# Mutating a nanobody against a Bacteroidales ATP cone protein

The target is an ATP cone domain-containing protein from Bacteroidales.

Target sequence, possibly one domain of the protein: MIQTVIKRDGRIVGFNEEKIATAIRKAMLHTENGEDRELIRQITDHISFKGDTQMTGEAIQDAVELELMNSSRKDVAQKYIAYRNQRSIARKAKTRDMFLEIINIK

Starting nanobody, numbered sequentially like the target: DVQLVESGGGVVQPGGSLRLSCVASGYTFSGNGVGWYRQAPGKEREKVAHIGSSGDTGYADSAKGRFTISRDESKNTVYLQMNSLRPEDTAAYYCRAWDLDLEKSYWGQGTLVTVSS

In silico complex, binder last:
Amino acid sequence: MIQTVIKRDGRIVGFNEEKIATAIRKAMLHTENGEDRELIRQITDHISFKGDTQMTGEAIQDAVELELMNSSRKDVAQKYIAYRNQRSIARKAKTRDMFLEIINIK
Amino acid sequence: DVQLVESGGGVVQPGGSLRLSCVASGYTFSGNGVGWYRQAPGKEREKVAHIGSSGDTGYADSAKGRFTISRDESKNTVYLQMNSLRPEDTAAYYCRAWDLDLEKSYWGQGTLVTVSS
Repeated sequence: MIQTVIKRDGRIVGFNEEKIATAIRKAMLHTENGEDRELIRQITDHISFKGDTQMTGEAIQDAVELELMNSSRKDVAQKYIAYRNQRSIARKAKTRDMFLEIINIK
Repeated sequence: DVQLVESGGGVVQPGGSLRLSCVASGYTFSGNGVGWYRQAPGKEREKVAHIGSSGDTGYADSAKGRFTISRDESKNTVYLQMNSLRPEDTAAYYCRAWDLDLEKSYWGQGTLVTVSS
């Protein structure tokens, strides 16, 4: 059962299953088939109890994608993966923008 | 307004048993998951057990084989049966309900369990 999460910056925080459920719900709302609350709760519970005591955020997201791909809602899995990639691109773009601001300072 | 009230805590000898209850008012557990957490003095709160919306159960490694979570939907109550209690089980025990629609957690005030040896 997951108790703690290692963040990208190395911080260790308590595991909050609400964040997983909210992320899955957001992906579902971007599909034509919409929200499935029962599936959200089932996946969230299953990840919480099957996971190691301490996990990285990336390992937790990998588990969410796998659960969605193994479900009847593969359409949600595609949206979840796209959402995760958009966040990764935004982080890289922010770093690039900060670098460009530095070199453009006259 | 949602309220969760825990009961059934107390002082017990090692190897003993206790049954905790969590009664909800102002909301039903139907379609939602419920968890039991504990916090020992000077330690972080940890999840001990949960029962999912479909009735699936899960336990922390420290609780497996000794604790059983169950639900009585007709009484809007969740139970934690704790057997083979050890001194390290001494903690305040809390029930938590999470409402996906409101995006809110609800916590009880807790019930104290002391395993003295």

Nothing here is measured in a lab: every structure is computed, and every effect is judged from a model's assessment of the interface.

Step 1. Q: Do W98→F and S105→Y together weaken or strengthen the binder's grip? A: Neither, the predicted grip is essentially unchanged. Both original CDR3 residues hydrogen-bond to target E18, while the new rings simply rest against it, and position 98 loses touch with target A21. Elsewhere, binder H50 gains a hydrogen bond to target E17 and binder E103 loses its salt bridge to target R25. Gains and losses seem to cancel, and the starting design remains the reference, the best so far.

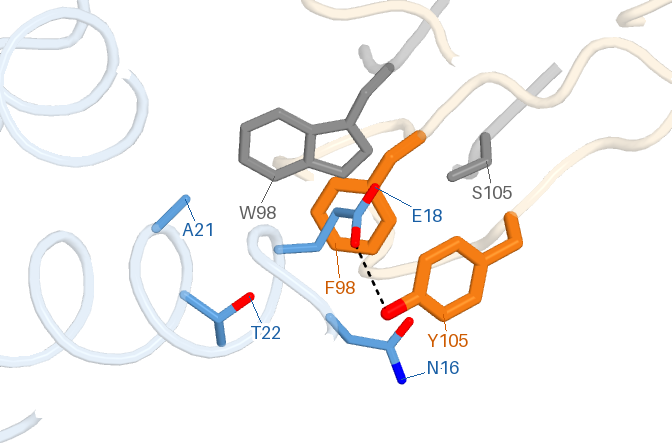
W98→F and S105→Y near target N16, E18, A21 and T22, with old side chains gray, new ones orange and target residues blue. Only one of the repeated predictions is pictured each time, with dashes for its possible hydrogen bonds; the discussion ignores those that don't recur across predictions.

Step 2. Q: Would swapping the reference for the D101→P, S105→N variant improve our hit? A: No, it is a large predicted setback. In the reference, CDR3's D101 forms a salt bridge with target R37. Proline removes that charge and constrains the backbone, while asparagine may disturb the bond from position 105 to target E18. The model cannot place this variant reliably, and either mutation could be responsible.

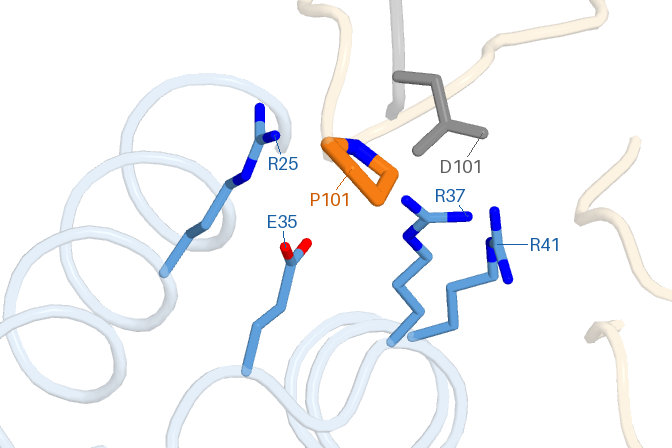
D101→P laid onto the earlier design's pose, with target R25, E35, R37 and R41.

Step 3. Q: If you try G58→I, what would you anticipate for binding? A: A predicted decline. Binder G58, in CDR2, only grazes target F49. A hydrophobic side chain might seem a natural partner for that ring, but the variant has no dependable docked arrangement. Perhaps there is too little room, or the backbone needs glycine's flexibility.

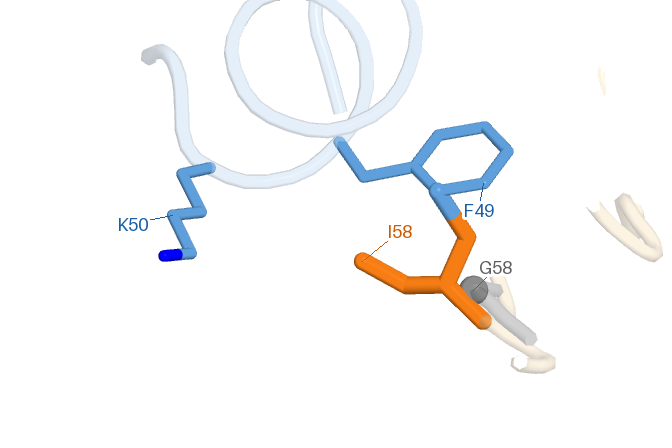
G58→I beside target F49 and K50.

Step 4. Q: Does the pair D101→Q and S105→K tighten or loosen the grip? A: It loosens it greatly, according to the prediction. Glutamine is polar but cannot replace binder D101's salt bridge to target R37. Lysine could in principle pair with target E18, yet no convincing complex emerges. Losing D101 is a suspect again, though the second mutation prevents a firm verdict.

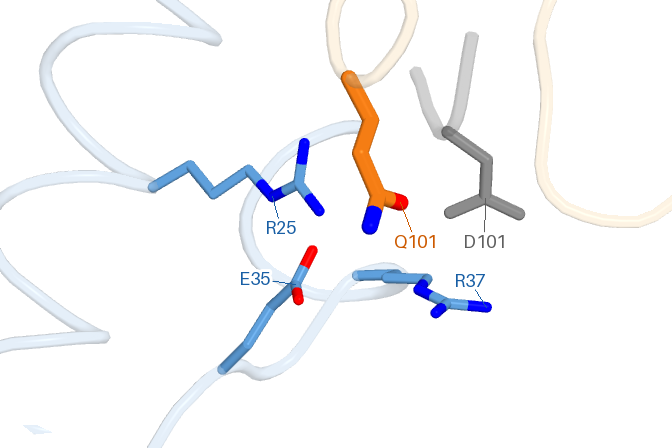
D101→Q laid onto the earlier design's pose, with target R25, E35 and R37.

Step 5. Q: Would the S105→D variant make a better hit than the reference? A: No, it is a modelled setback. The binder's serine hydrogen-bonds to target E18, and aspartate would put a negative charge beside that carboxylate. Repulsion is a plausible cost, although the variant's placement is too uncertain to show it.

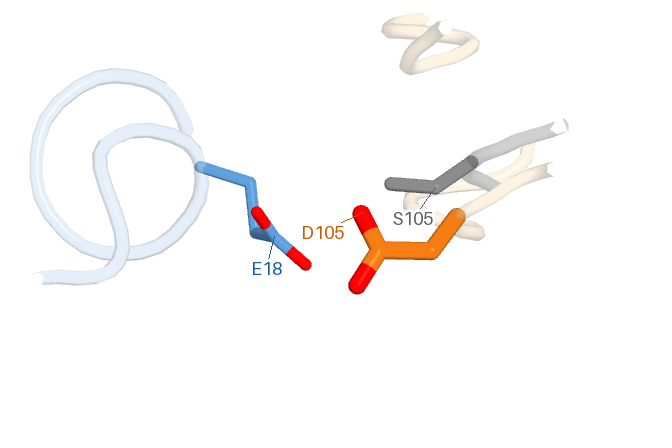
S105→D next to target E18.

Step 6. Q: What would you expect for binding from R96→L? A: A steep predicted decline. R96, at the base of CDR3, forms salt bridges with target E17 and E18. Leucine offers this acidic patch neither charge nor hydrogen bonds, and the model no longer finds a trustworthy fit. Since the mutation comes alone, it is good evidence that the arginine matters.

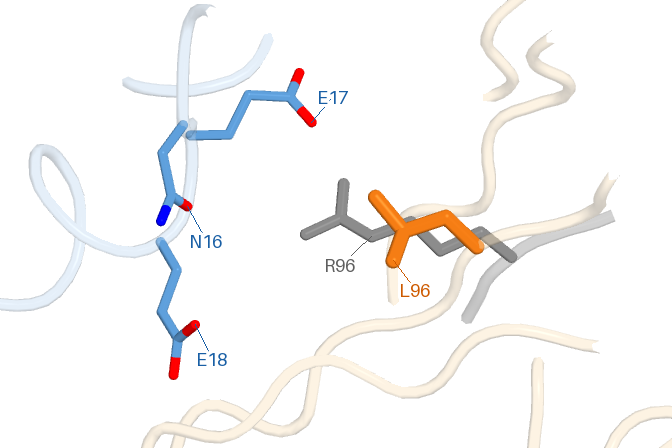
R96→L facing target N16, E17 and E18.

Step 7. Q: Do N32→M and D56→K weaken or strengthen the grip? A: They strengthen it in the prediction, and this variant becomes the reference. In CDR1, methionine gives up N32's hydrogen bond to target R41 and finds no stable partner. In CDR2, D56 has no lasting contact, but K56 lies against target F49, where its long hydrocarbon stem may suit the ring. Binder R96 gains a hydrogen bond to target N16, and binder D99 a salt bridge to target R41. The binder's E103 and S105 lose their bonds to target R25 and E18, respectively. The lysine contact is an appealing explanation, but neither mutation is tested alone.

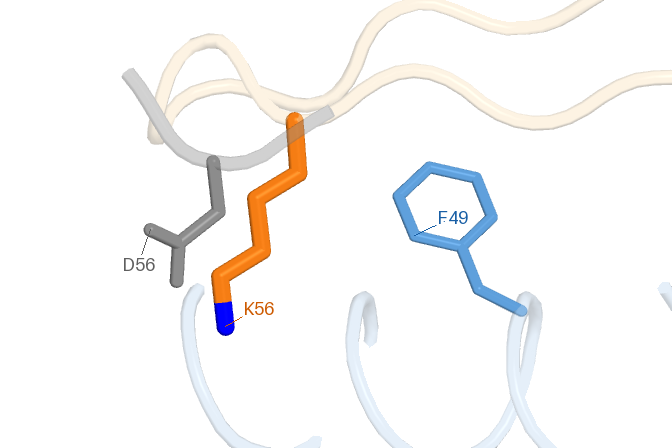
D56→K alongside target F49.

Step 8. Q: Would adopting S54→H with G58→E improve our hit? A: No, the model sees a major setback. These CDR2 residues sit at the edge of contact, S54 by target D45 and G58 by target M1 and F49. Both replacements add bulk, and glutamate brings a charge close to hydrophobic groups. With no reliable complex to inspect, crowding at either site remains a guess.

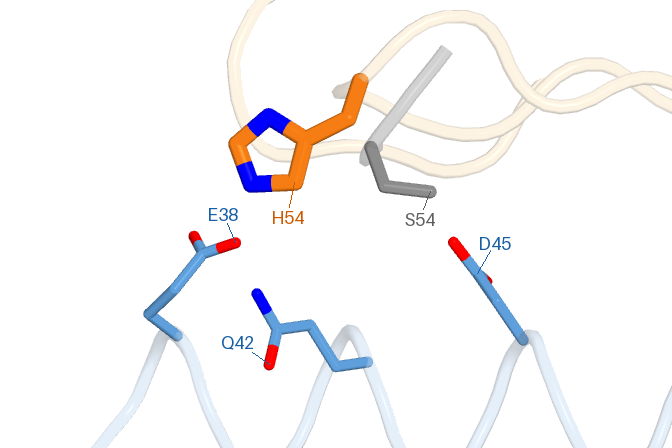
S54→H laid onto the earlier design's pose, with target E38, Q42 and D45.

Step 9. Q: If you put G31→W and D99→W into the binder, how should binding respond? A: With a sharp computed decline. The backbone of G31 in CDR1 hydrogen-bonds to target R41, and D99 in CDR3 forms salt bridges with target R37 and R41. Tryptophan can stack against arginine, but here the variant fails to dock convincingly. Lost charge pairing and excess bulk could each contribute.

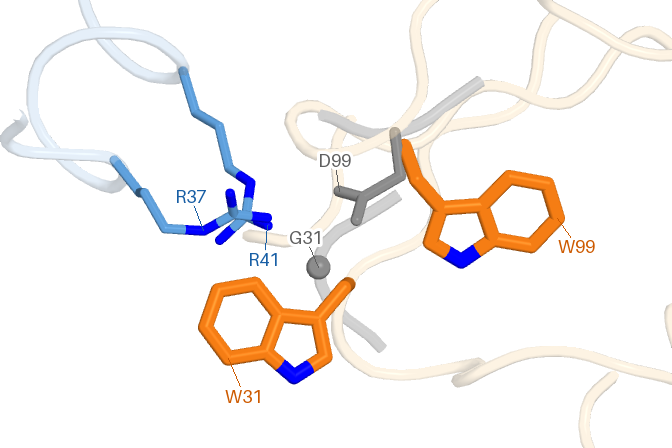
G31→W and D99→W laid onto the earlier design's pose, with target R37 and R41.

Step 10. Q: Does G52→D help or hurt the grip? A: It hurts the predicted grip badly. G52 in CDR2 just brushes target D45 and F49, and with aspartate the binder's position becomes uncertain. A carboxylate is probably unwelcome between another acid and an aromatic ring, especially where glycine takes up so little space.

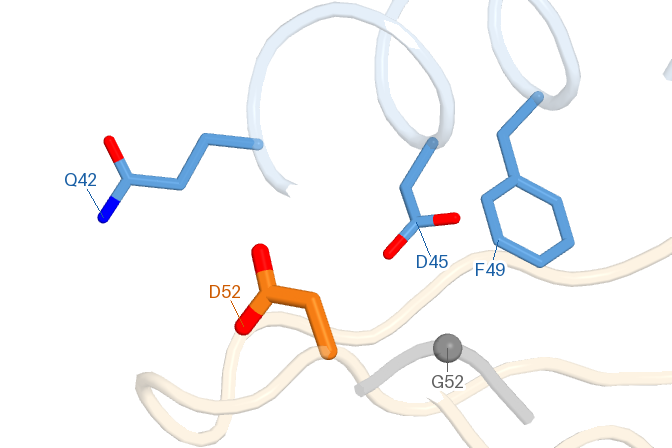
G52→D near target Q42, D45 and F49.

Step 11. Q: Would trading the reference for G58→S plus D101→E give a better hit? A: No, it is a severe setback in the model. Both mutations look mild: serine adds little bulk near target M1 and F49, and glutamate keeps the charge that pairs with target R37. Even so, no well-defined complex forms. The binder may need glycine at 58, aspartate's shorter reach at 101, or both.

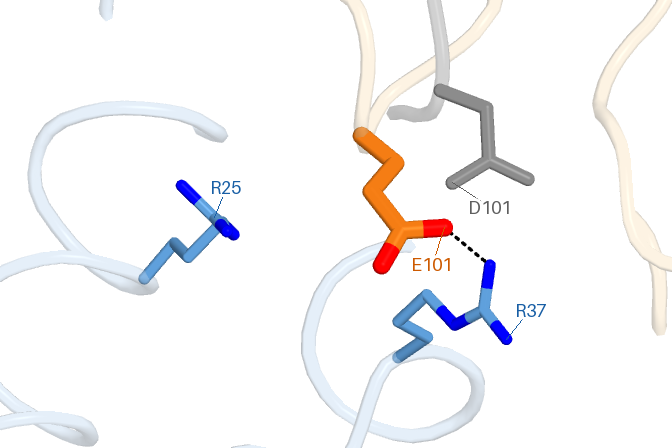
D101→E with target R25 and R37.

Step 12. Q: What outcome would you anticipate from S54→T? A: A predicted improvement, which is carried forward as the new reference. The serine in CDR2 hardly reaches target D45. Threonine nestles against target R41, Q42 and D45, and hydrogen-bonds to D45 through both side chain and backbone. Its extra methyl group probably fills a small gap and holds the hydroxyl in a useful orientation.

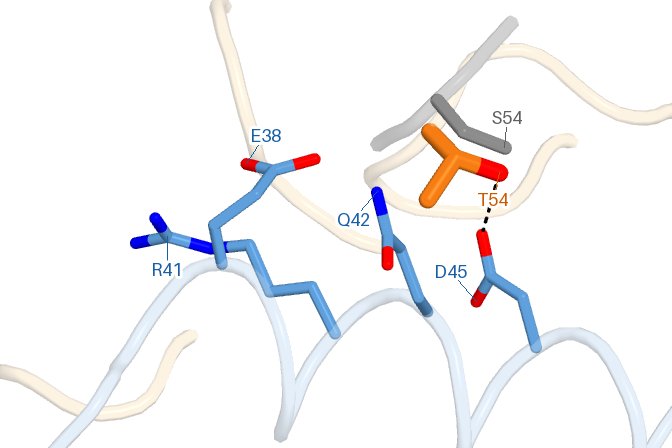
S54→T among target E38, R41, Q42 and D45.

Step 13. Q: Do D101→N and S105→R strengthen or weaken the grip? A: They weaken the modelled grip greatly. Asparagine keeps the shape of binder D101 but lacks the charge for its salt bridge to target R37. Arginine replaces a serine that now only skims target E18. The model cannot settle on a placement, and this pair alone cannot tell us which mutation costs more.

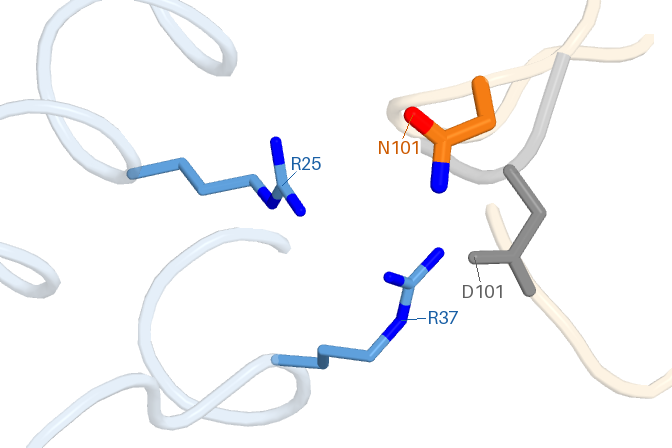
D101→N with target R25 and R37.

Step 14. Q: Would the T57→S, K104→Y variant improve on our hit? A: No, it is a large computed setback. T57 in CDR2 makes only glancing contact with target F49, as does K104 in CDR3 with target E18. The variant has no credible docked structure, and such faint contacts do not explain so big a drop. Loop shape, or the lysine's charge near E18, might be involved.

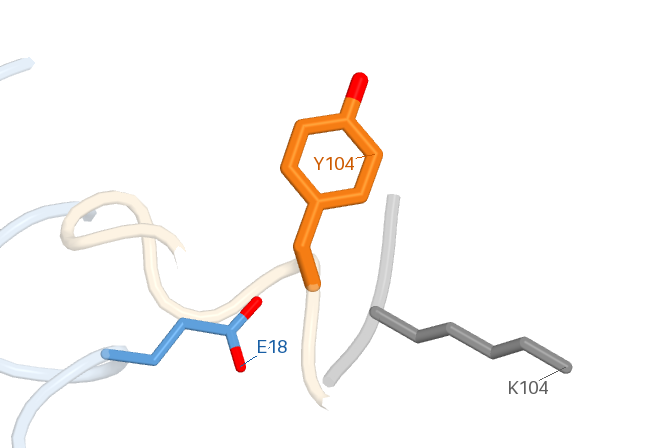
K104→Y laid onto the earlier design's pose, with target E18.

Step 15. Q: If you try S105→R by itself, what would you expect? A: A decline in predicted binding. The binder's arginine lies along target E18 and forms a salt bridge that serine cannot, so the contacts do not account for the result. Complementary charge is evidently no guarantee. The drop is smaller than in step 13, which suggests that D101→N adds damage of its own there.

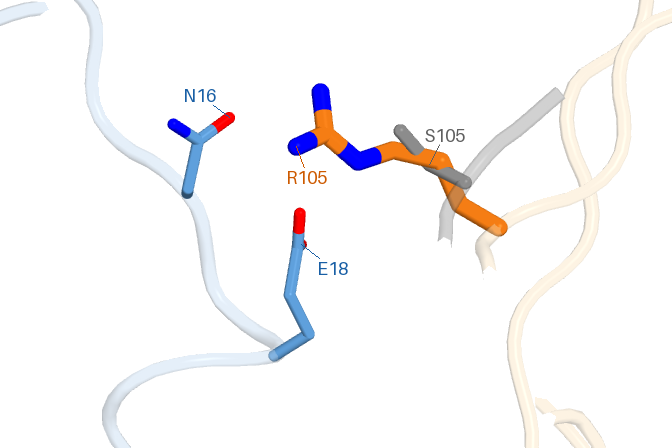
S105→R near target N16 and E18.

Step 16. Q: Does M32→N combined with S105→R loosen or tighten the grip? A: It tightens the predicted grip, and the variant becomes the reference. Binder R105 again forms a salt bridge with target E18, now close to the like charge of target K19. Neither methionine nor the restored asparagine at 32 has a stable target contact. Binder D101 gains a salt bridge to target R25, and binder H50 and L100 settle against target E17 and R25, respectively. Meanwhile the binder's K47 and R96 lose their salt bridges to target E17, and its D99 loses the one to target R41. Restoring N32 turns the loss of step 15 into a gain, perhaps through loop shape, but without testing M32→N alone we cannot say whether R105 helps.

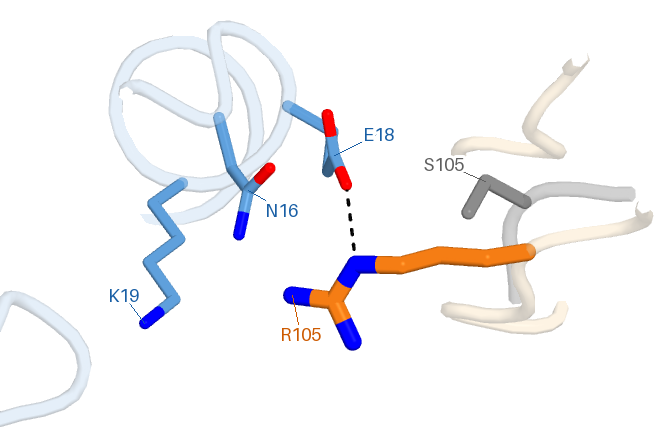
S105→R with target N16, E18 and K19.

The step 16 design is the best overall, differing from the start by S54→T, D56→K and S105→R. It is predicted to bind far better than the starting nanobody, with moderate confidence in the modelled interface.

Final sequence: DVQLVESGGGVVQPGGSLRLSCVASGYTFSGNGVGWYRQAPGKEREKVAHIGSTGKTGYADSAKGRFTISRDESKNTVYLQMNSLRPEDTAAYYCRAWDLDLEKRYWGQGTLVTVSS

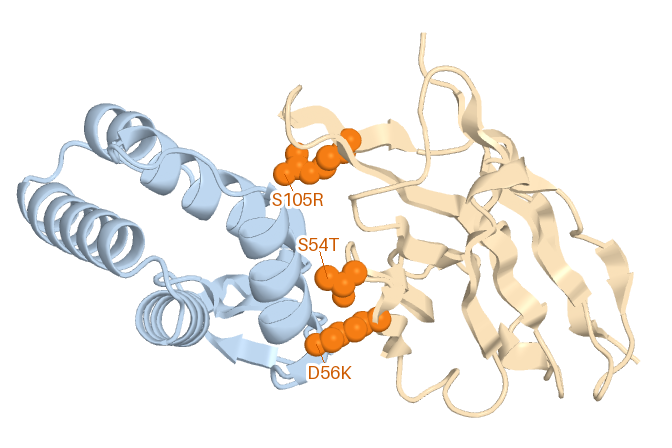
The final complex, with the target pale blue, the binder pale orange and side chains that differ from the start as orange spheres.

So what does this target want? At its N16, E17 and E18 patch, the predictions favor arginine at binder position 96. Binder W98 adds packing and a hydrogen bond there, though phenylalanine is tolerated alongside Y105. Arginine at 105 is favored only in the company of N32. Around target R25 and R37, the best model pairs hydrophobic binder L100 with acidic D101. Every variant replacing that aspartate fares much worse, although each carries a second mutation.

Along the target helix bearing R41, Q42, D45 and F49, the predictions favor a compact hydroxyl-bearing threonine at binder position 54, the clearest gain from a single mutation. Binder H50 and K56 cover target F49, the backbone of binder G31 holds target R41, and the framework's K47 meets target M1 and Q3.

The predictions favor keeping the binder's glycines at 52 and 58, and avoiding leucine at 96, aspartate at 105 and paired tryptophans at 31 and 99. They also favor judging mutations in context, since the same new salt bridge can appear in both a weaker and a stronger modelled complex.